The target was a pyridoxamine 5'-phosphate oxidase N-terminal domain-containing protein from a Candidatus Bathyarchaeota archaeon: MSSNKMTPEDKESLFKKAYTTMFCSHNKDGTIHAAPIWFNYKDGVFYFVSIKKSKRVANLKRNNIVSLAFLEQGTKTGEKGDTPSKCALVYGKAEMGFEPEEGYVAFSKWVFNKYYSDMDQTFDFDHSNFVTVKVVPDKIVHFYP

The starting design was a 72-residue minibinder: HMSELEILLSQVDDKSRKTLEYIKKRANTSDSLMVSIVKIYKLIKKSHPKDNSMTNQYLVIIASDLLWNDDQ

Folding the sequences together gives this model.
């Protein structure tokens, strides 16, 4: 059996623990826009909050076929406790502008939750400049690089 | 006579403020969007006051999204 096959536990934990993904979308001229973005993950689906007037959103309006690339750097301690680097490639389709059940503010906080403290509960900003995005995978490839 | 955006930017460290101002000018970003961006930046900074890596990542994400010119 290949030592590069990712365990089921590592497959799930990669998406739960990763901070950024490289989000790839189609430019009008056929080139690729590849840009990092913060996300959250639940029940096999990837969730984002994107700037409405961004290249990414303009691209998604024309073509919703996307890919996401994930890399989690491992650690080398030289002893018991090494963690392997983990990779995933996600191919899927984006949907924009859906209404989250918990409301836009709670959804946005959840997407950003890995990046700021719950103590900042008084946060107030103009959500009209942002749009909800989700990616439903068609295929996922996991591997240890 | 300071706008909300000018007040928020004055509270950001010099290096990050220069980056945010560059992004706004280069991408012709609205004041409303910049206010939202700077508010999120400040939340991240408050959560990670001694670690610039998270605020640096955020600035890369914003720049990557906004500093795209359609030259064709």
């Amino acid at each position: 059996m290949s030592s590069n096959k990712m365990t089921p536990e590592d497959k799930e934990s990669l998406f739960k623990k990763a901070y950024t993904t490289m989000f790839c979308s189609h430019n009008k001229d056929g080139t690729i826009h590849a840009a990092p973005i913060w996300f959250n993950y639940k029940d096999g689906v990837f969730y984002f909050v994107s700037i409405k007037k961004s290249k990414r959103v303009a691209n998604l309006k024309r073509n919703n076929i996307v890919s996401l690339a994930f890399l989690e750097q491992g650690t080398k301690t030289g002893e018991k406790g090494d963690t392997p680097s983990k990779c995933a490639l996600v191919y899927g389709k984006a949907e924009m502008g859906f209404e989250p059940e918990e409301g836009y503010v709670a959804f946005s906080k959840w997407v950003f939750n890995k990046y700021y403290s719950d103590m900042d509960q008084t946060f107030d900003f103009d959500h009209s400049n942002f749009v909800t995005v989700k990616v439903v995978p068609d295929k996922i490839v996991h591997f240890y690089p | 006579h300071m706008s909300e955006l000018e007040i928020l930017l004055s509270q950001v460290d010099d290096k990050s403020r220069k980056t945010l101002e560059y992004i706004k000018k280069r991408a012709n970003t609205s004041d409303s969007l910049m206010v939202s961006i700077v508010k999120i930046y400040k939340l991240i900074k408050k959560s990670h006051p001694k670690d610039n890596s998270m605020t640096n990542q955020y600035l890369v994400i914003i720049a990557s999204d906004l500093l795209w010119n359609d030259d064709q």

The site on the target included a strand running from H33 to I37, the aromatic loop residues Y19, W38, Y116 and F123, and a patch formed by I51, N129 and F130. Nearby lay a polar corner at S54, K55 and R56. The binder faced this surface mainly with its third and fourth helices. Every structure and outcome here came from a prediction model, so real binding may differ.

## Design 1

I44→V/M54→K/Q57→T/Y58→F ranked better than the start and became the running best, with all four mutations carried forward. Binder V44 and F58 still lay against target W38, and binder K54 against target Y19. Binder T57 gave up the glutamine's hydrogen bond to target W38 and met Y19 instead. Binder I40 also reached target W38, and binder V60 reached target P36. Trimming side chains may have let the nonpolar surfaces settle together, though no single mutation could take the credit.

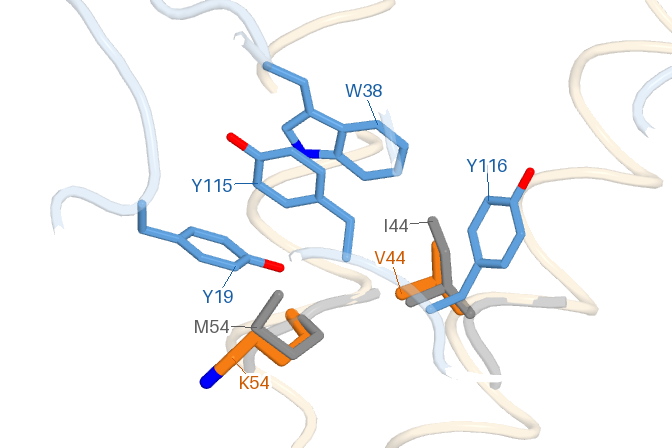
I44→V/M54→K near target Y19, W38, Y115 and Y116, with old side chains in gray, new ones in orange and target residues in blue. The close-ups each come from a single predicted structure, whose polar contacts are dashed; the description keeps to bonds found in a majority of the models.

## Design 2

S30→A/K54→H/F58→Q/D70→N ranked worse than the running best. Binder H54 and Q58 kept their target partners, Y19 and W38, but binder T57 lost target Y19. Binder A30 and N70 made no lasting contact. A polar amide was plausibly a poorer neighbor for tryptophan than the phenyl ring had been.

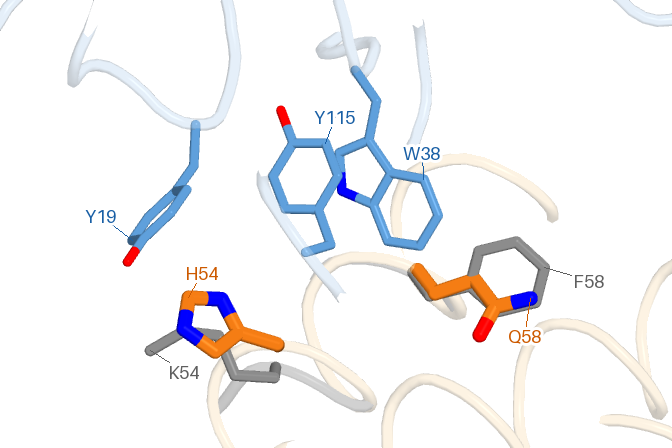
K54→H/F58→Q beside target Y19, W38 and Y115.

## Design 3

D70→K/D71→E left the ranking about the same and was not kept. Neither position in the binder's tail engaged the target before or after, which probably explained why even a charge reversal mattered so little.

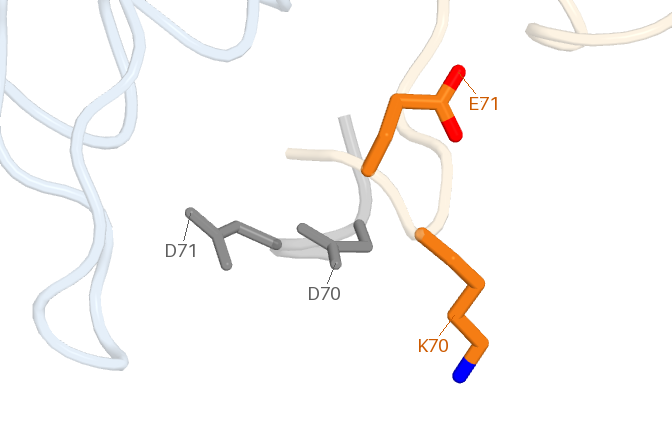
D70→K/D71→E, with the old binder laid onto the new pose and no target residue close enough to draw.

## Design 4

With S30→F/L33→V/S64→R/L66→V, the design ranked far worse, and the model could not place it reliably. Binder L33 had rested on target I51, N129 and F130, and binder L66 on I51. Shortening both leucines may have loosened that patch, while arginine added bulk where the backbone of binder S64 had hydrogen-bonded to target H33.

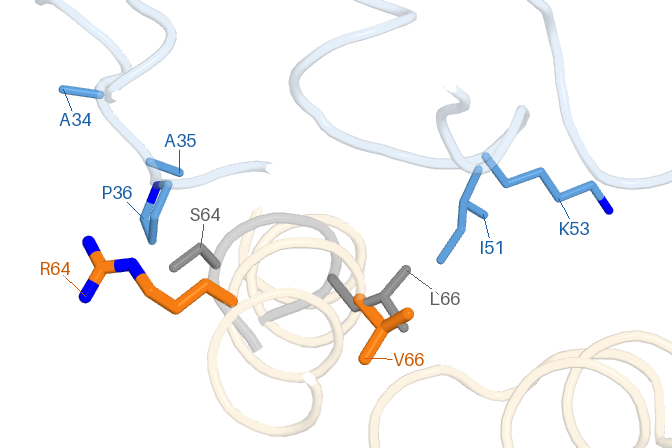
S64→R/L66→V with target A34, A35, P36, I51 and K53.

## Design 5

I61→V/L66→F ranked worse. Binder I61 had spanned target P36, I37 and W38, whereas valine, one carbon smaller, no longer reached the tryptophan. Binder F66 stayed against target I51. The lost reach was a likely cost, although the phenylalanine could have contributed too.

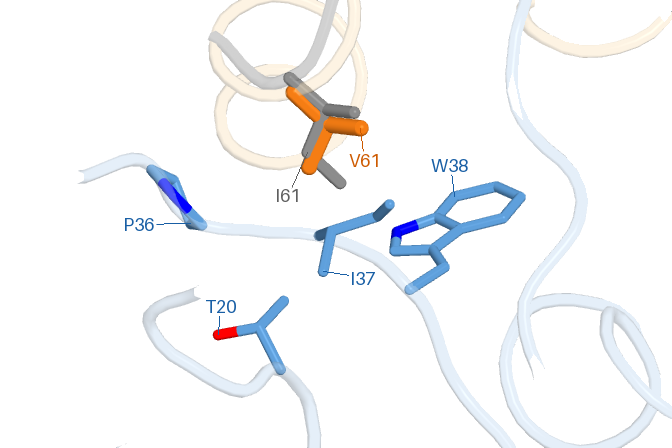
I61→V next to target T20, P36, I37 and W38.

## Design 6

L43→M/F58→L/D65→E/N69→G also ranked below the running best. Binder M43 kept target Y116 and traded Q121 for M119 and F123, while binder L58 stayed on target W38. Binder E65 held the salt bridge to target R56 and added hydrogen bonds to S50 and S54, but lost the backbone hydrogen bond to K55. Binder G69 only grazed that lysine, where asparagine had rested against it. Binder T57 and V60 lost their contacts too, so the new bonds apparently did not make up for the losses.

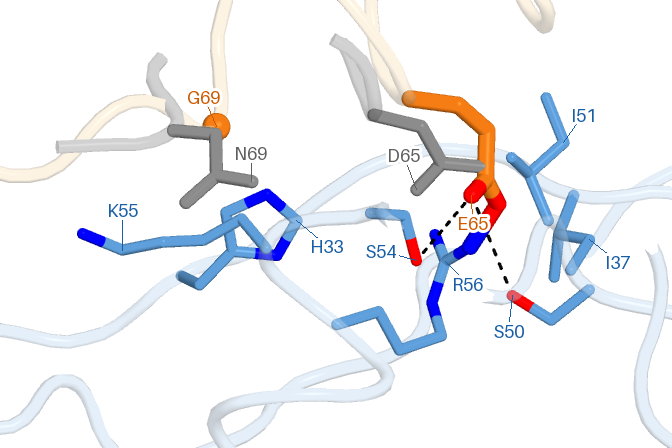
D65→E/N69→G among target H33, I37, S50, I51, S54, K55 and R56.

## Design 7

L20→M/H48→N/K54→M/T57→E ranked worse. Binder position 20 stayed clear of the target, and binder N48 preserved the hydrogen bond to the backbone of target Y115. Binder M54 touched both Y19 and Y115 of the target. Binder E57 left target Y19 for T20 and a hydrogen bond to W38, while binder I40 lost that tryptophan. This echoed the starting design, suggesting that a long polar residue at 57 hindered close packing around it.

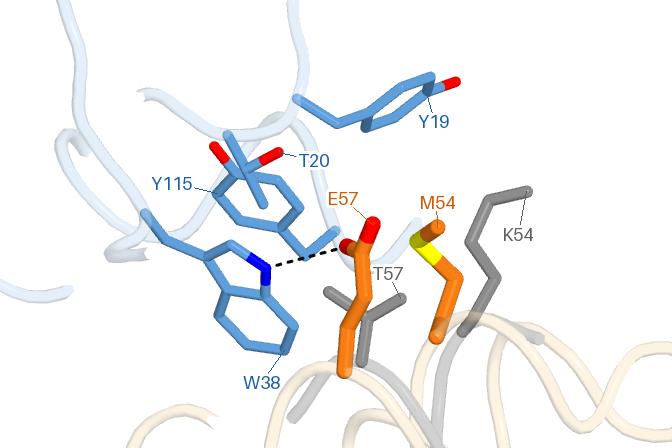
K54→M/T57→E with target Y19, T20, W38 and Y115.

## Design 8

For I61→V/D65→G, the ranking was far worse. Binder V61 again fell short of target W38. Binder G65 kept the backbone hydrogen bond to target K55 but had no side chain to meet S54 or pair with R56. The drop exceeded that of design 5, which shared the valine, pointing to a substantial role for the aspartate.

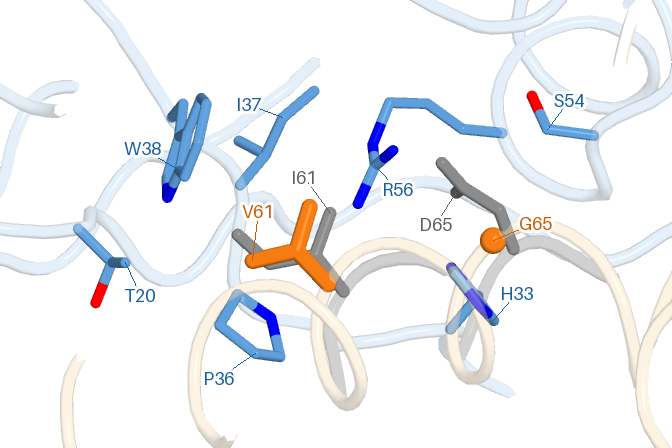
I61→V/D65→G near target T20, H33, P36, I37, W38, S54 and R56.

## Design 9

L33→I/I61→F/D65→L/D70→Y ranked far worse, with no dependable binding arrangement. Leucine at binder position 65 could not form a salt bridge with target R56, and a ring at 61 may have crowded the target's P36 and I37. The individual effects could not be separated.

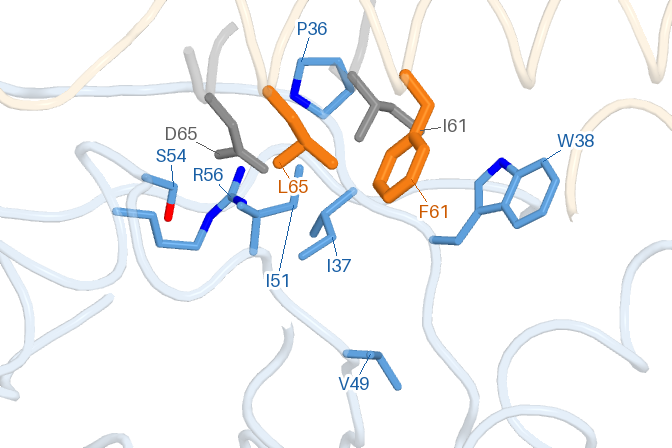
I61→F/D65→L with target P36, I37, W38, V49, I51, S54 and R56.

## Design 10

S32→L/I62→R/D65→K/D71→N likewise ranked far worse and left the binder's position uncertain. Leucine removed the binder hydroxyl that had been available to bond with target N129. Binder K65 and R62 brought positive charge to the helix facing target R56, plausibly turning attraction into repulsion.

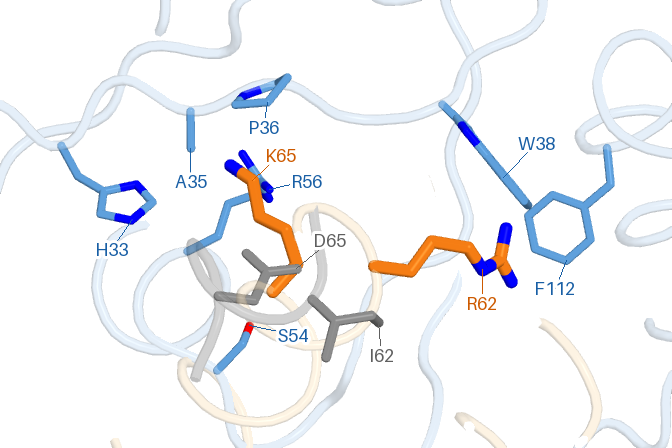
I62→R/D65→K laid onto the earlier design's pose, with target H33, A35, P36, W38, S54, R56 and F112.

## Design 11

T57→F/D65→E ranked worse. Binder F57 still met target Y19. Binder E65 kept the salt bridge to target R56 and hydrogen-bonded to S50, I51 and S54, but again lost the backbone link to K55. Binder V60 and S64 also let go of target P36 and H33. The longer acid may have nudged the helix out of place despite having the same charge.

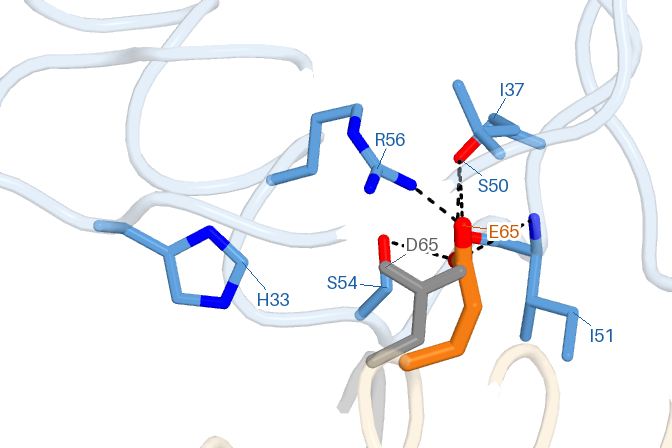
D65→E among target H33, I37, S50, I51, S54 and R56.

## Design 12

L33→F/D65→Y ranked far worse, and the model found no convincing placement. Large rings replaced the binder leucine on target I51 and F130 and the binder aspartate paired with target R56. Crowding, loss of charge or both could have been responsible.

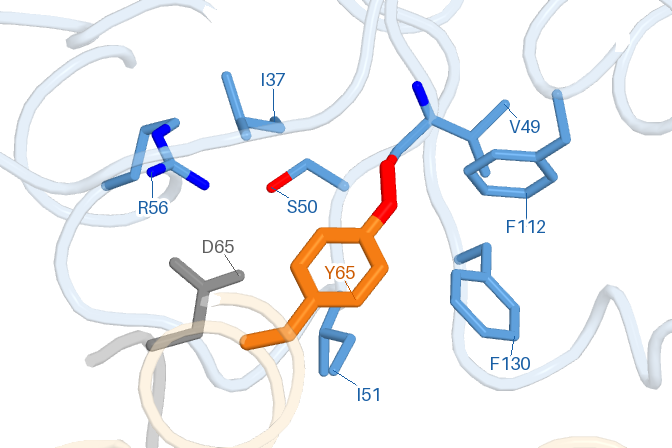
D65→Y with target I37, V49, S50, I51, R56, F112 and F130.

## Design 13

S30→Q/I40→V ranked better, and both mutations were carried into the new running best. Binder Q30 made no lasting contact, where serine had only brushed target N129. Binder V40 met target W38 and F123 just as isoleucine had, and binder W68 gained target A58. The smaller residue may have fitted more comfortably between the rings, but the contacts did not clearly explain the gain.

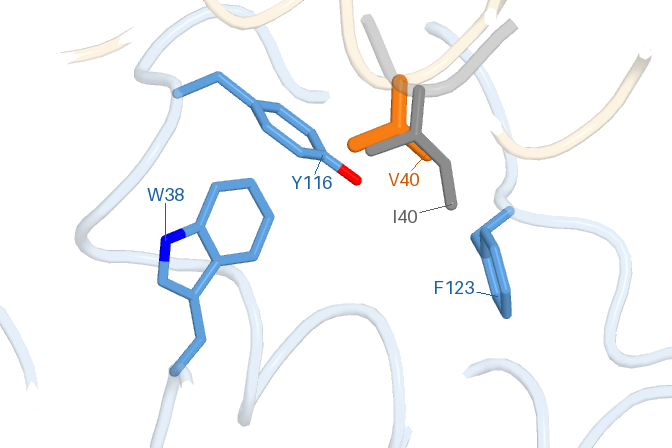
I40→V beside target W38, Y116 and F123.

## Design 14

Against this new running best, L33→E/F58→M/I61→V/Q72→L ranked far worse. Binder E33 kept target N129 but lost I51 and F130, as might be expected of a charge on a nonpolar patch. Binder M58 stayed on target W38, which binder V61 once more failed to reach. Binder L72 lost a glancing contact with target K28, and binder K46 its salt bridge to target D118. Gains elsewhere on the third helix evidently did not compensate.

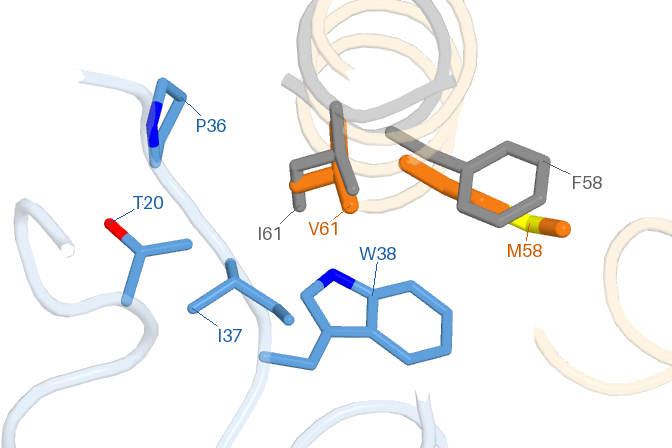
F58→M/I61→V near target T20, P36, I37 and W38.

## Design 15

S36→K/D65→Y ranked far worse, without a trustworthy model of the complex. Binder S36 had sat against target F130, perhaps leaving little room for lysine. Tyrosine again removed the binder's acidic partner for target R56.

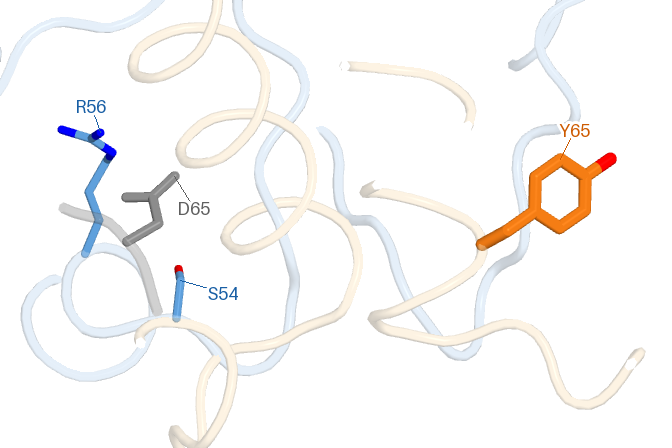
D65→Y laid onto the earlier design's pose, with target S54 and R56.

## Design 16

With F58→H/I62→K/S64→G/W68→Y, the ranking was again far worse and the placement unresolved. The binder's fourth helix became more polar beside target W38 and I51, and glycine may have destabilized it. Tyrosine also offered less surface than binder W68 had laid across target S54, K55 and A58.

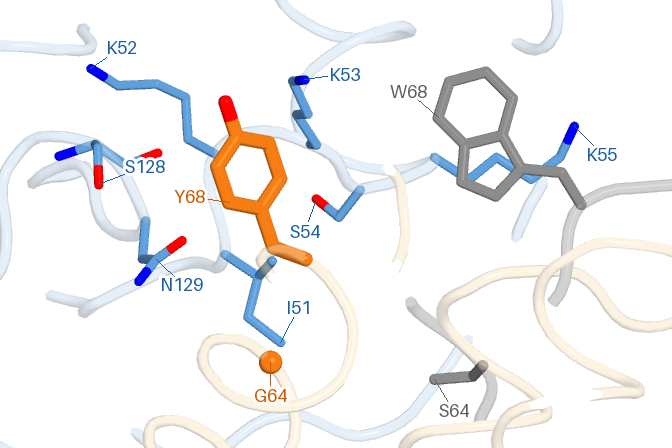
S64→G/W68→Y laid onto the earlier design's pose, with target I51, K52, K53, S54, K55, S128 and N129.

## Design 17

F58→W/D65→E ranked far worse, and the binder shifted on the target. Binder W58 still touched target W38, and binder E65 kept target R56 but lost S54 and K55. The binder's third helix lost its links to target S117, D118 and F123. Earlier designs with E65 had fallen less, so the bulky tryptophan may have helped to displace the binder.

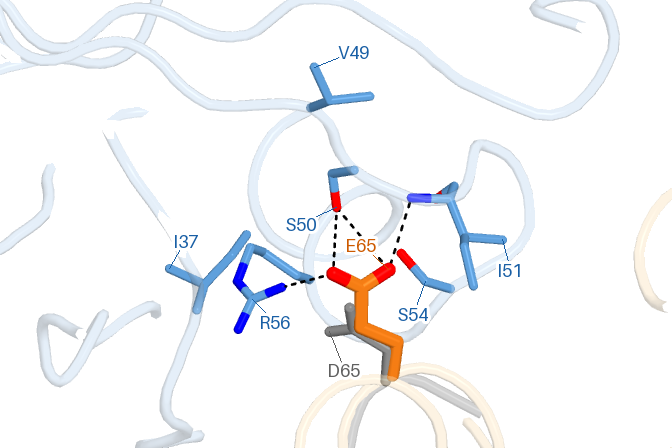
D65→E with target I37, V49, S50, I51, S54 and R56.

## The final design

The overall best was design 13, which carried S30→Q/I40→V/I44→V/M54→K/Q57→T/Y58→F and ranked far better than the start, with a confidently predicted interface: HMSELEILLSQVDDKSRKTLEYIKKRANTQDSLMVSIVKVYKLVKKSHPKDNSKTNTFLVIIASDLLWNDDQ

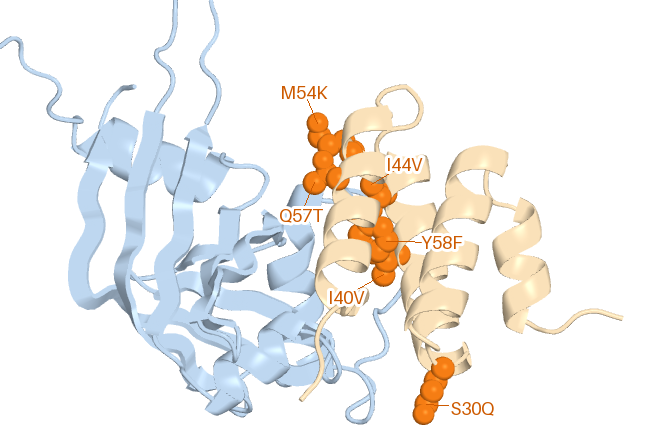
The final complex, with the target in pale blue, the binder in pale orange and side chains that differ from the start as orange spheres.

Most mutations came in groups, so the preferences at single positions remained inferences. The predictions favored a closely fitted nonpolar surround for target W38: valines at binder positions 40 and 44, phenylalanine at 58, and an isoleucine at 61 long enough to span target P36 to W38. They also favored binder leucines at 33 and 66 on target I51, a small residue at 36 against target F130, a compact threonine at 57 by target Y19, and tryptophan at 68 over target K55.

Among the polar contacts, the predictions favored aspartate at binder position 65, paired with target R56 and holding a backbone hydrogen bond to K55. Every design that replaced it ranked worse, even with glutamate. Binder S32, K46, S47 and H48 added polar links to target N129, D118, S117 and Y115, respectively, while binder positions 70 and 71 appeared tolerant. The changes to avoid, by these predictions, were charge or altered shape at binder position 33, polar or oversized residues at 58, a shorter side chain at 61, and loss of the short acid facing target R56.